Mutating a minibinder against a Deinococcus UspA domain-containing protein

The binder covers a target surface made of an exposed β-strand, the loop leading into it, and a neighbouring helical patch rich in leucines and aromatic side chains. The target is a UspA domain-containing protein from Deinococcus, and the binder is an 88-residue minibinder. None of these designs has been made or tested, so all structures and binding effects are predictions.

Target sequence: MLKTVLVPVDDDPCSEHCVQYAFDLARLLGSQVVILHVATCADGLDRGKTILERLGHGGRFPARMLLIQHPSVPEAVLKVIEKHKADLLLLGRCAGDAFTVREGIREKLLEQSPIPVQVVPIQMKTRPSYLDRFQTGV

Starting binder: MVEVKIPVGNEEITIRVKMTKKGYYLEIEDFPYDPDSVLLVPLPKKSPDEFRLIVFHVNEDGKLIERERTLKDDGTIIEITTTEYPLN

Co-folded model of the target and the binder:
């Protein structure tokens, strides 16, 4: 079964939806959530800390926050998959992303990930409160 | 790219799945019903020509239904396992 779900994040609404989807999934499956931000230069580290602090508020169960400085976001994500033995990669898709740098990162990860990748669209409602009340054998 | 239609209650979700050299990925194409009651979970492959996914949904009785499907890479469903969870 899934043990570790990796959620690469940035400062956008897709990231919040992906993180909530991951927490819901982790509750049902007993998985650990790893929330990762990659800062491509040292100037981005303080911003990365703020992003992770904001997104980590859903942590009633084990979540790990990773901040990594690396010049290539896709390479950093693929290294974290290997190092943390992630089983599922969740990526967000915001409306209007079609020709952005973020779209290029997503395309590379979709082609190169050694684990299943799920694209979570922004329109998906991923915060149903009633999921907290179900028994899952966890 | 393969399109898979999965019944959920009285509705249907459409998933697009693509096999890559290293794995696979999927996206949900639309949400013609209440998405608050559905979670989709792709699983690691058990064999090179099959993939598995789980759909969680809440049925009319308010019970959580877990359905794991085994599919061939062409989208043919070959096995379904259903588990029901009571309310807390």

At the start, binder strand 3 pairs with the backbone of target V117 and V119, while strand 4 lies against the helical patch. Each variant is built on the template, the best design so far. Residues belong to the binder unless marked as the target's.

Problem 1. Does V41→L leave predicted binding unchanged?

Solution. No, predicted binding falls sharply. V41, in strand 4, sits against target L2, L25 and L29. The variant cannot be placed reliably on the target, so there are no new contacts to explain the loss. The longer side chain may fit poorly in these particular surroundings. The starting design remains the template.

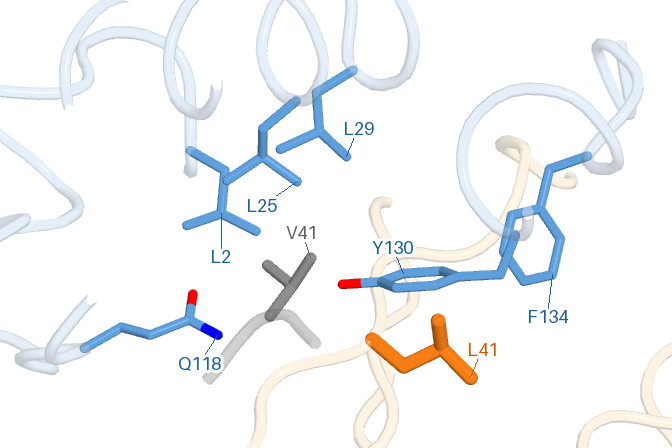
V41→L near target L2, L25 and L29, with the old side chain gray, the new one orange and target residues blue. Each close-up shows one of several predicted models, with close polar atoms joined by dashes; the description keeps to bonds found in a majority of the models.

Problem 2. Assess whether L26→V damages modelled binding.

Solution. It doesn't; modelled binding improves. In strand 3, either residue makes backbone hydrogen bonds with target V117 and V119 and touches target Q118, so the contacts do not explain the gain. Valine is β-branched and favors strands, which may steady the pairing. V26 joins the template.

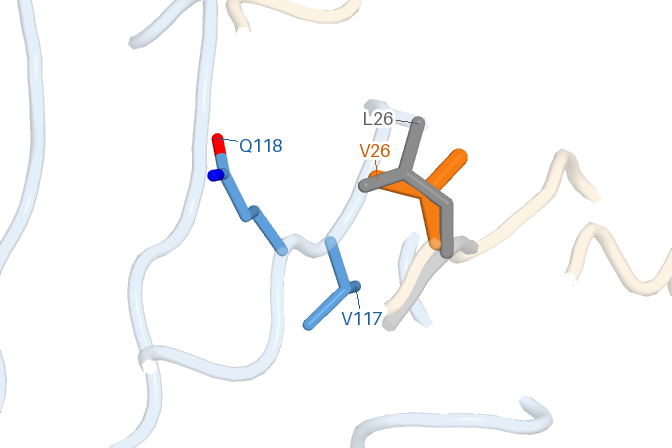
L26→V beside target V117 and Q118.

Problem 3. Would you expect L43→F to loosen the binder's hold?

Solution. Yes, the predicted hold loosens greatly. Both side chains reach target L2 from a loop, but with phenylalanine the binder shifts, and F31, L64 and L87 lose contacts with target P121, F134 and R133, respectively. The ring may fit only at the expense of packing elsewhere. L43 stays.

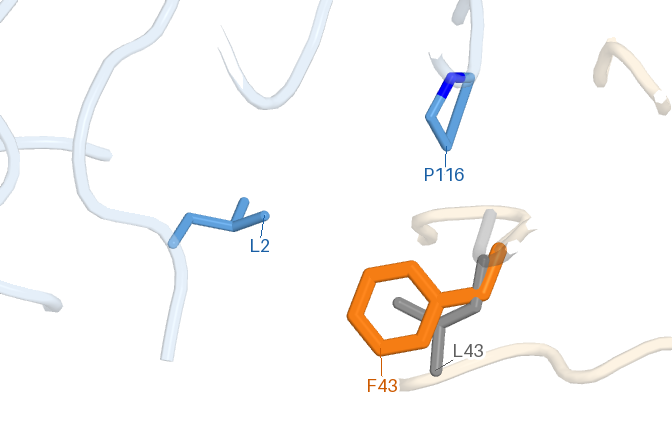
L43→F near target L2 and P116, with the old binder overlaid on the new pose.

Problem 4. Would D36→S with L64→Q make the binder bind any differently from the template?

Solution. No, predicted binding is essentially the same. Loop residue 36 loses its contact with target P128. In strand 6, L64 touches target Y130 and F134, whereas glutamine keeps the latter contact and hydrogen-bonds to the backbone of target Q135. Gains and losses may cancel. Neither mutation is kept.

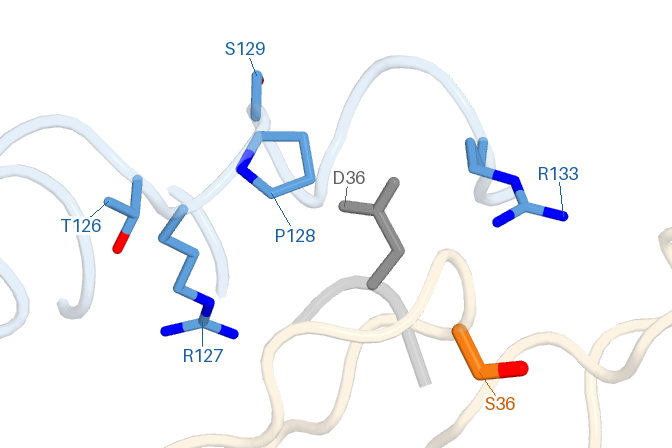
D36→S with target R127, P128 and S129.

Problem 5. Say whether E27→R with P42→L hurts or helps computed binding.

Solution. The pair hurts computed binding badly. E27, in strand 3, forms a salt bridge with target R93, and arginine replaces that attraction with a like charge. P42, in strand 4, nestles against target L88, P116 and Q118; leucine loses the first of these, though its backbone hydrogen-bonds to the last. Either mutation could be responsible, and both are dropped.

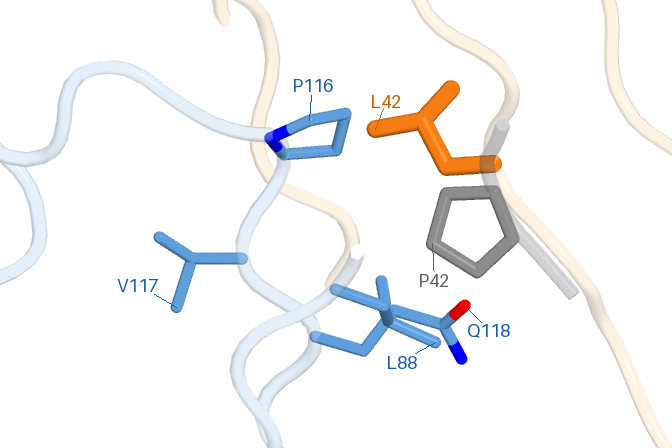
P42→L among target L88, P116 and Q118.

Problem 6. What do Y24→I, F31→Y and P35→E together do to predicted affinity?

Solution. They reduce predicted affinity steeply. In the template, Y24 of strand 3 rests on target P116 and pairs with the backbone of target V117. In the following loop, F31 meets target P121, and P35 grazes target K125 and P128. No dependable pose emerges for the variant, and the three effects cannot be separated. The template stands.

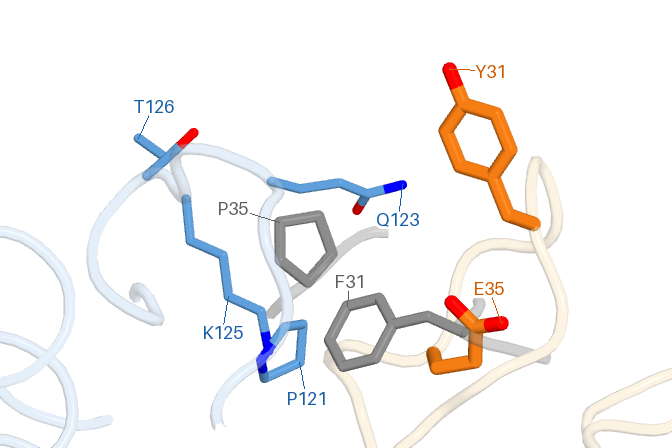
F31→Y and P35→E near target P121 and K125, with the variant overlaid on the earlier pose.

Problem 7. Does E27→Q leave modelled binding unchanged?

Solution. No, modelled binding drops a long way. Glutamine is close to glutamate in size but lacks the charge for a salt bridge with target R93, and the binder's placement becomes uncertain. Since this mutation comes alone, it suggests that the negative charge itself matters. E27 stays.

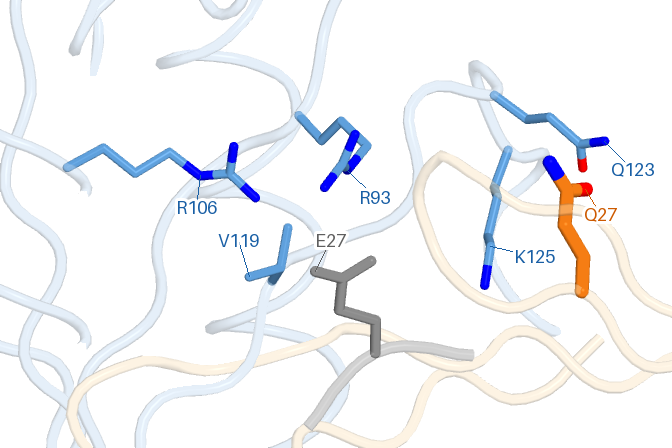
E27→Q near target R93, R106 and V119, with the variant overlaid on the earlier pose.

Problem 8. Assess whether E27→K with L43→Y damages predicted binding.

Solution. It does; predicted binding suffers severely. Lysine reverses the charge facing target R93, and tyrosine puts a ring where leucine meets target L2. The variant has no trustworthy pose. Earlier single mutations at both positions suggest that each could contribute, and neither is kept.

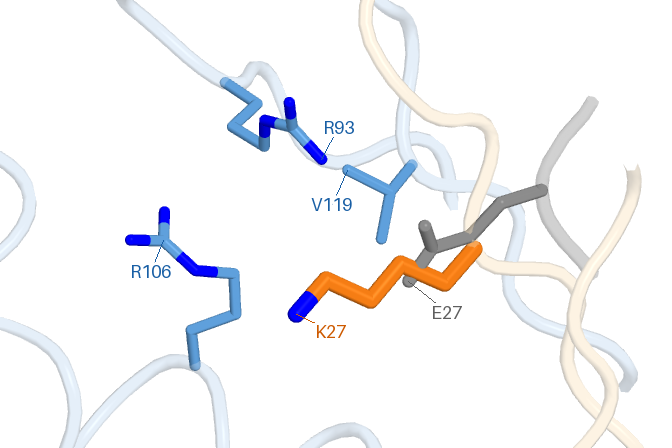
E27→K with target R93, R106 and V119.

Problem 9. Would you expect G23→S with E50→Q to loosen the binder's hold?

Solution. No, the predicted hold tightens. G23, in the loop just before strand 3, only brushes target S113. Serine lies against target P114 and I115 and hydrogen-bonds to the latter's backbone. Position 50, in strand 5, has no lasting target contact either way. Serine is thus the likelier cause, although no variant isolates it. Both mutations enter the template.

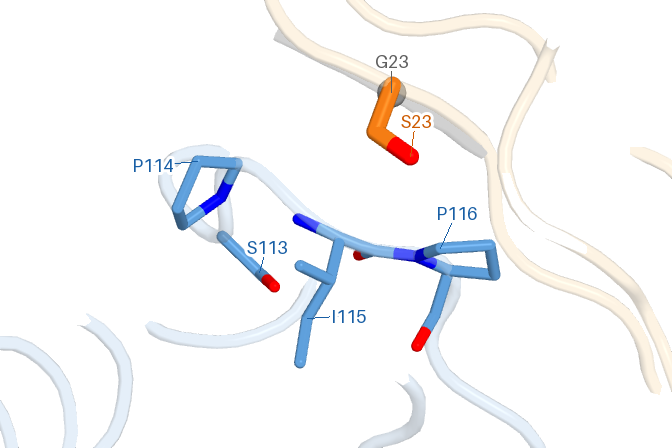
G23→S beside target S113, P114, I115 and P116.

Problem 10. Would T20→V with E27→W make the binder bind any differently from the template?

Solution. Yes, it is predicted to bind far more weakly. Loop residue T20 touches target E111, and E27 meets target R93 and V119. Neither replacement holds a target contact, and the binder shifts. Losing the salt bridge is again a plausible cause, though valine may add to the cost. Both are discarded.

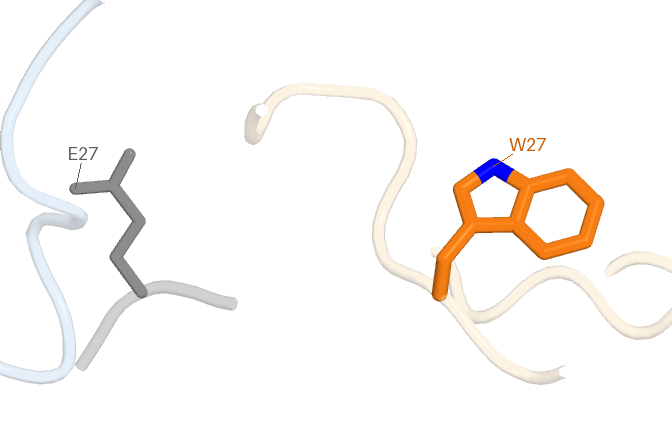
E27→W, with the old binder overlaid on the new pose and no target residue close enough to draw.

Problem 11. Say whether D36→E hurts or helps computed binding.

Solution. Neither; computed binding is about the same. In the current template, D36 forms a salt bridge from its loop to target R127, while the longer glutamate finds no steady partner. This bridge appears dispensable, unlike the one to target R93. D36 stays.

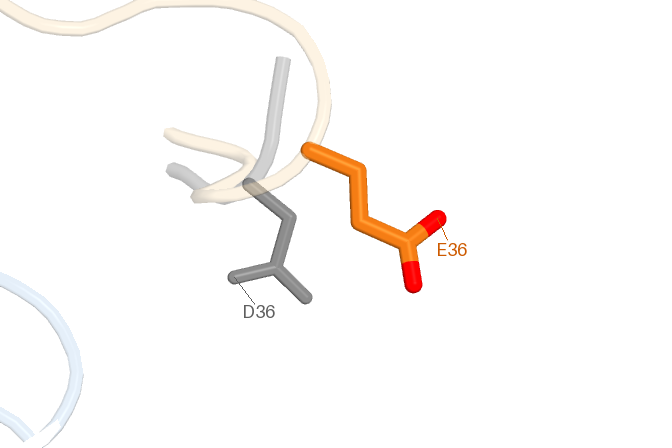
D36→E, with the old binder overlaid on the new pose and no target residue near enough to show.

Problem 12. What do S37→T and F56→Y do to predicted affinity?

Solution. They leave predicted affinity about where it is. In strand 4, S37 makes a backbone hydrogen bond to target Y130, whereas threonine packs against that residue. In strand 5, either ring at position 56 covers target L28 and L29, so the added hydroxyl seems to be tolerated. The template is unchanged.

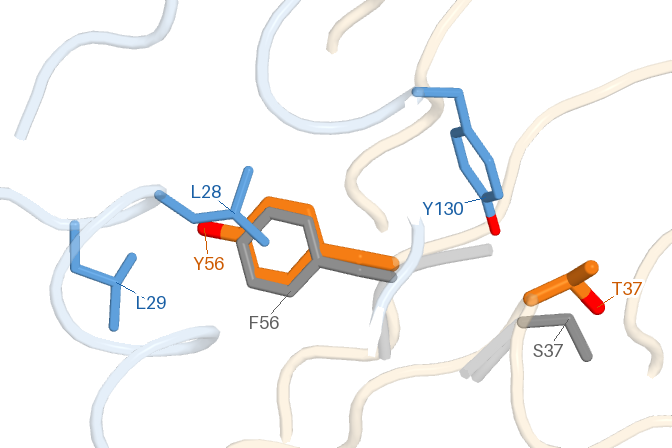
F56→Y and S37→T with target L28, L29 and Y130.

Problem 13. Do F31→Y, L39→Y and P44→W leave modelled binding unchanged?

Solution. No, modelled binding falls heavily. In strand 4, tyrosine at 39 keeps leucine's contacts with target Y21, D24, L25 and L28 and adds a hydrogen bond to the aspartate, but loses target L131. In the loops, Y31 lets go of target P121, and W44 only skims target P114 to P116, where proline rests on target L2 and P116. Poorer packing may outweigh the new bond, but no single mutation can be blamed. None is kept.

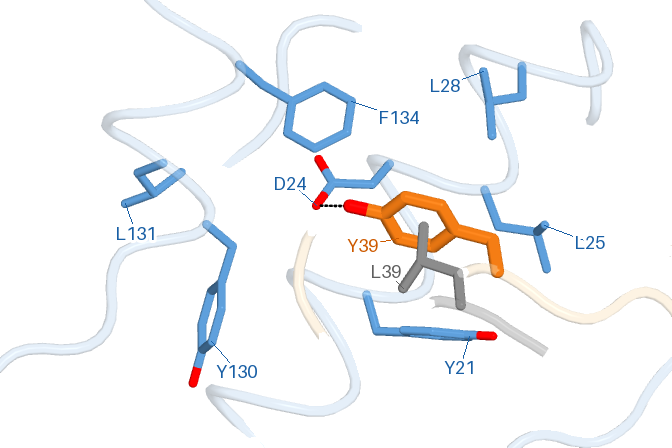
L39→Y among target Y21, D24, L25, L28 and L131.

Problem 14. Assess whether Y25→F, F56→L and L64→Y together damage predicted binding.

Solution. They do; predicted binding suffers. Position 25, in strand 3, still touches target L110 and V117. Tyrosine at 64 keeps target F134 and adds target L28. Leucine at 56, however, hardly reaches target L28 and L29, which phenylalanine covers. That lost ring is a reasonable suspect, though its effect is not isolated. The template stands.

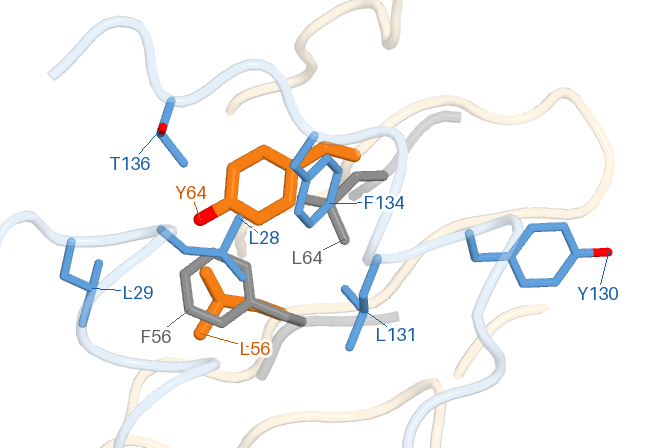
L64→Y and F56→L with target L28, L29 and F134.

Problem 15. Would you expect I13→L with V58→I to loosen the binder's hold?

Solution. No, the predicted hold is essentially unchanged. Position 13, in strand 2, has no steady target contact with either side chain. In strand 5, isoleucine at 58 meets target Y130 and F134 as valine does, so its extra carbon apparently adds little. Neither mutation is carried forward.

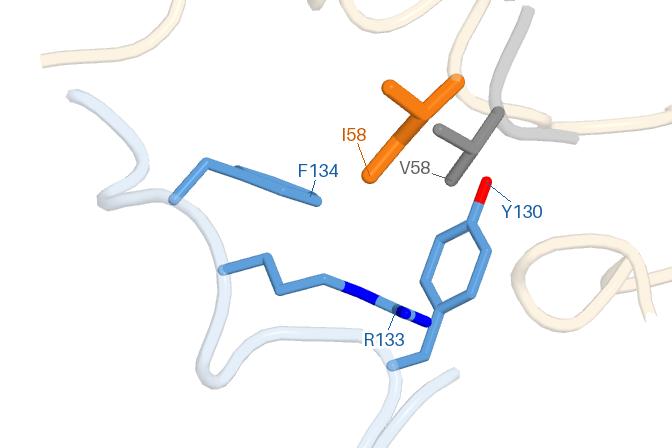
V58→I near target Y130, R133 and F134.

Problem 16. Would K63→R make the binder bind any differently from the template?

Solution. No, computed binding is much the same. Both side chains are long and positive, and from strand 6 both merely graze target F134, which probably leaves little to gain or lose. K63 stays.

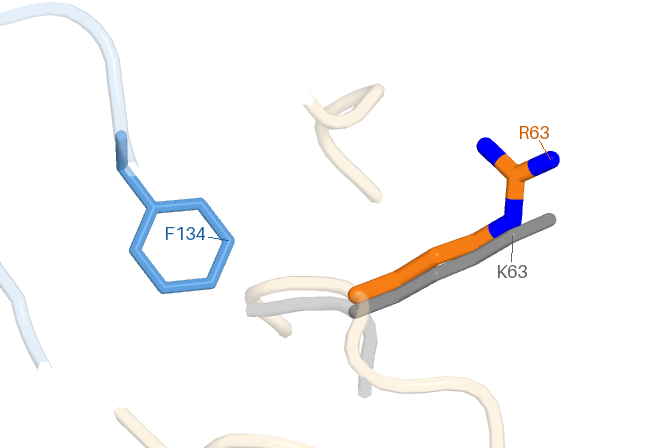
K63→R near target F134.

Problem 17. Say whether combining D30→N, V41→L and V58→W hurts or helps predicted binding.

Solution. It helps predicted binding. Loop position 30 has no steady target contact before or after. L41 keeps target L2 but gives up valine's contacts with target L25 and L29, and W58 loses target Y130 and F134. The binder shifts, moving L64 from target F134 to target L28. These changes are mostly losses and do not explain the gain. V41→L fares very poorly alone in the starting design, so its effect seems to depend on the surrounding sequence or pose. All three mutations are kept.

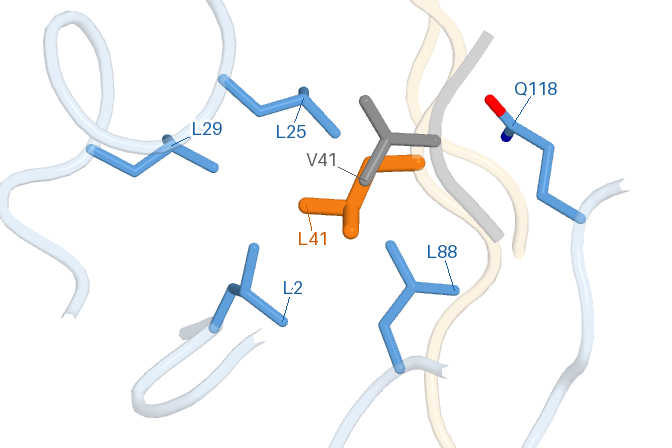
V41→L with target L2, L25, L29, L88 and Q118.

This variant is the best design overall, with predicted binding far better than at the start. It carries G23→S, L26→V, D30→N, V41→L, E50→Q and V58→W.

Final binder: MVEVKIPVGNEEITIRVKMTKKSYYVEIENFPYDPDSVLLLPLPKKSPDQFRLIVFHWNEDGKLIERERTLKDDGTIIEITTTEYPLN

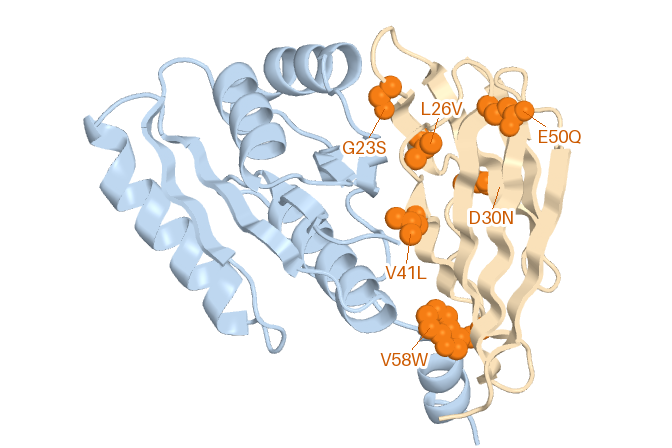
The final complex, with the target pale blue, the binder pale orange and side chains that differ from the start as orange spheres.

The predictions favor a binder whose residues 24 to 26 pair with the target's strand at V117 and V119, with valine preferred over leucine at 26. They favor negatively charged glutamate at 27, facing target R93, and probably a small hydrogen-bonding residue such as serine at 23, reaching the backbone of target I115.

Around that strand, the favored designs supply hydrophobic packing: Y24 on target P116, Y25 on target L110 and V117, L39 on target Y21 and L25, P42 on target L88 and P116, and an aromatic ring at 56 over target L28 and L29. Evidence for these side chains comes only from contacts and combined mutations. Position 41 holds an aliphatic side chain against target L2, and its best size appears to depend on context.

The predictions argue most clearly against removing or reversing the charge at 27 and against an aromatic ring at 43. Less certainly, they discourage bulky replacements for L39, P42 and P44.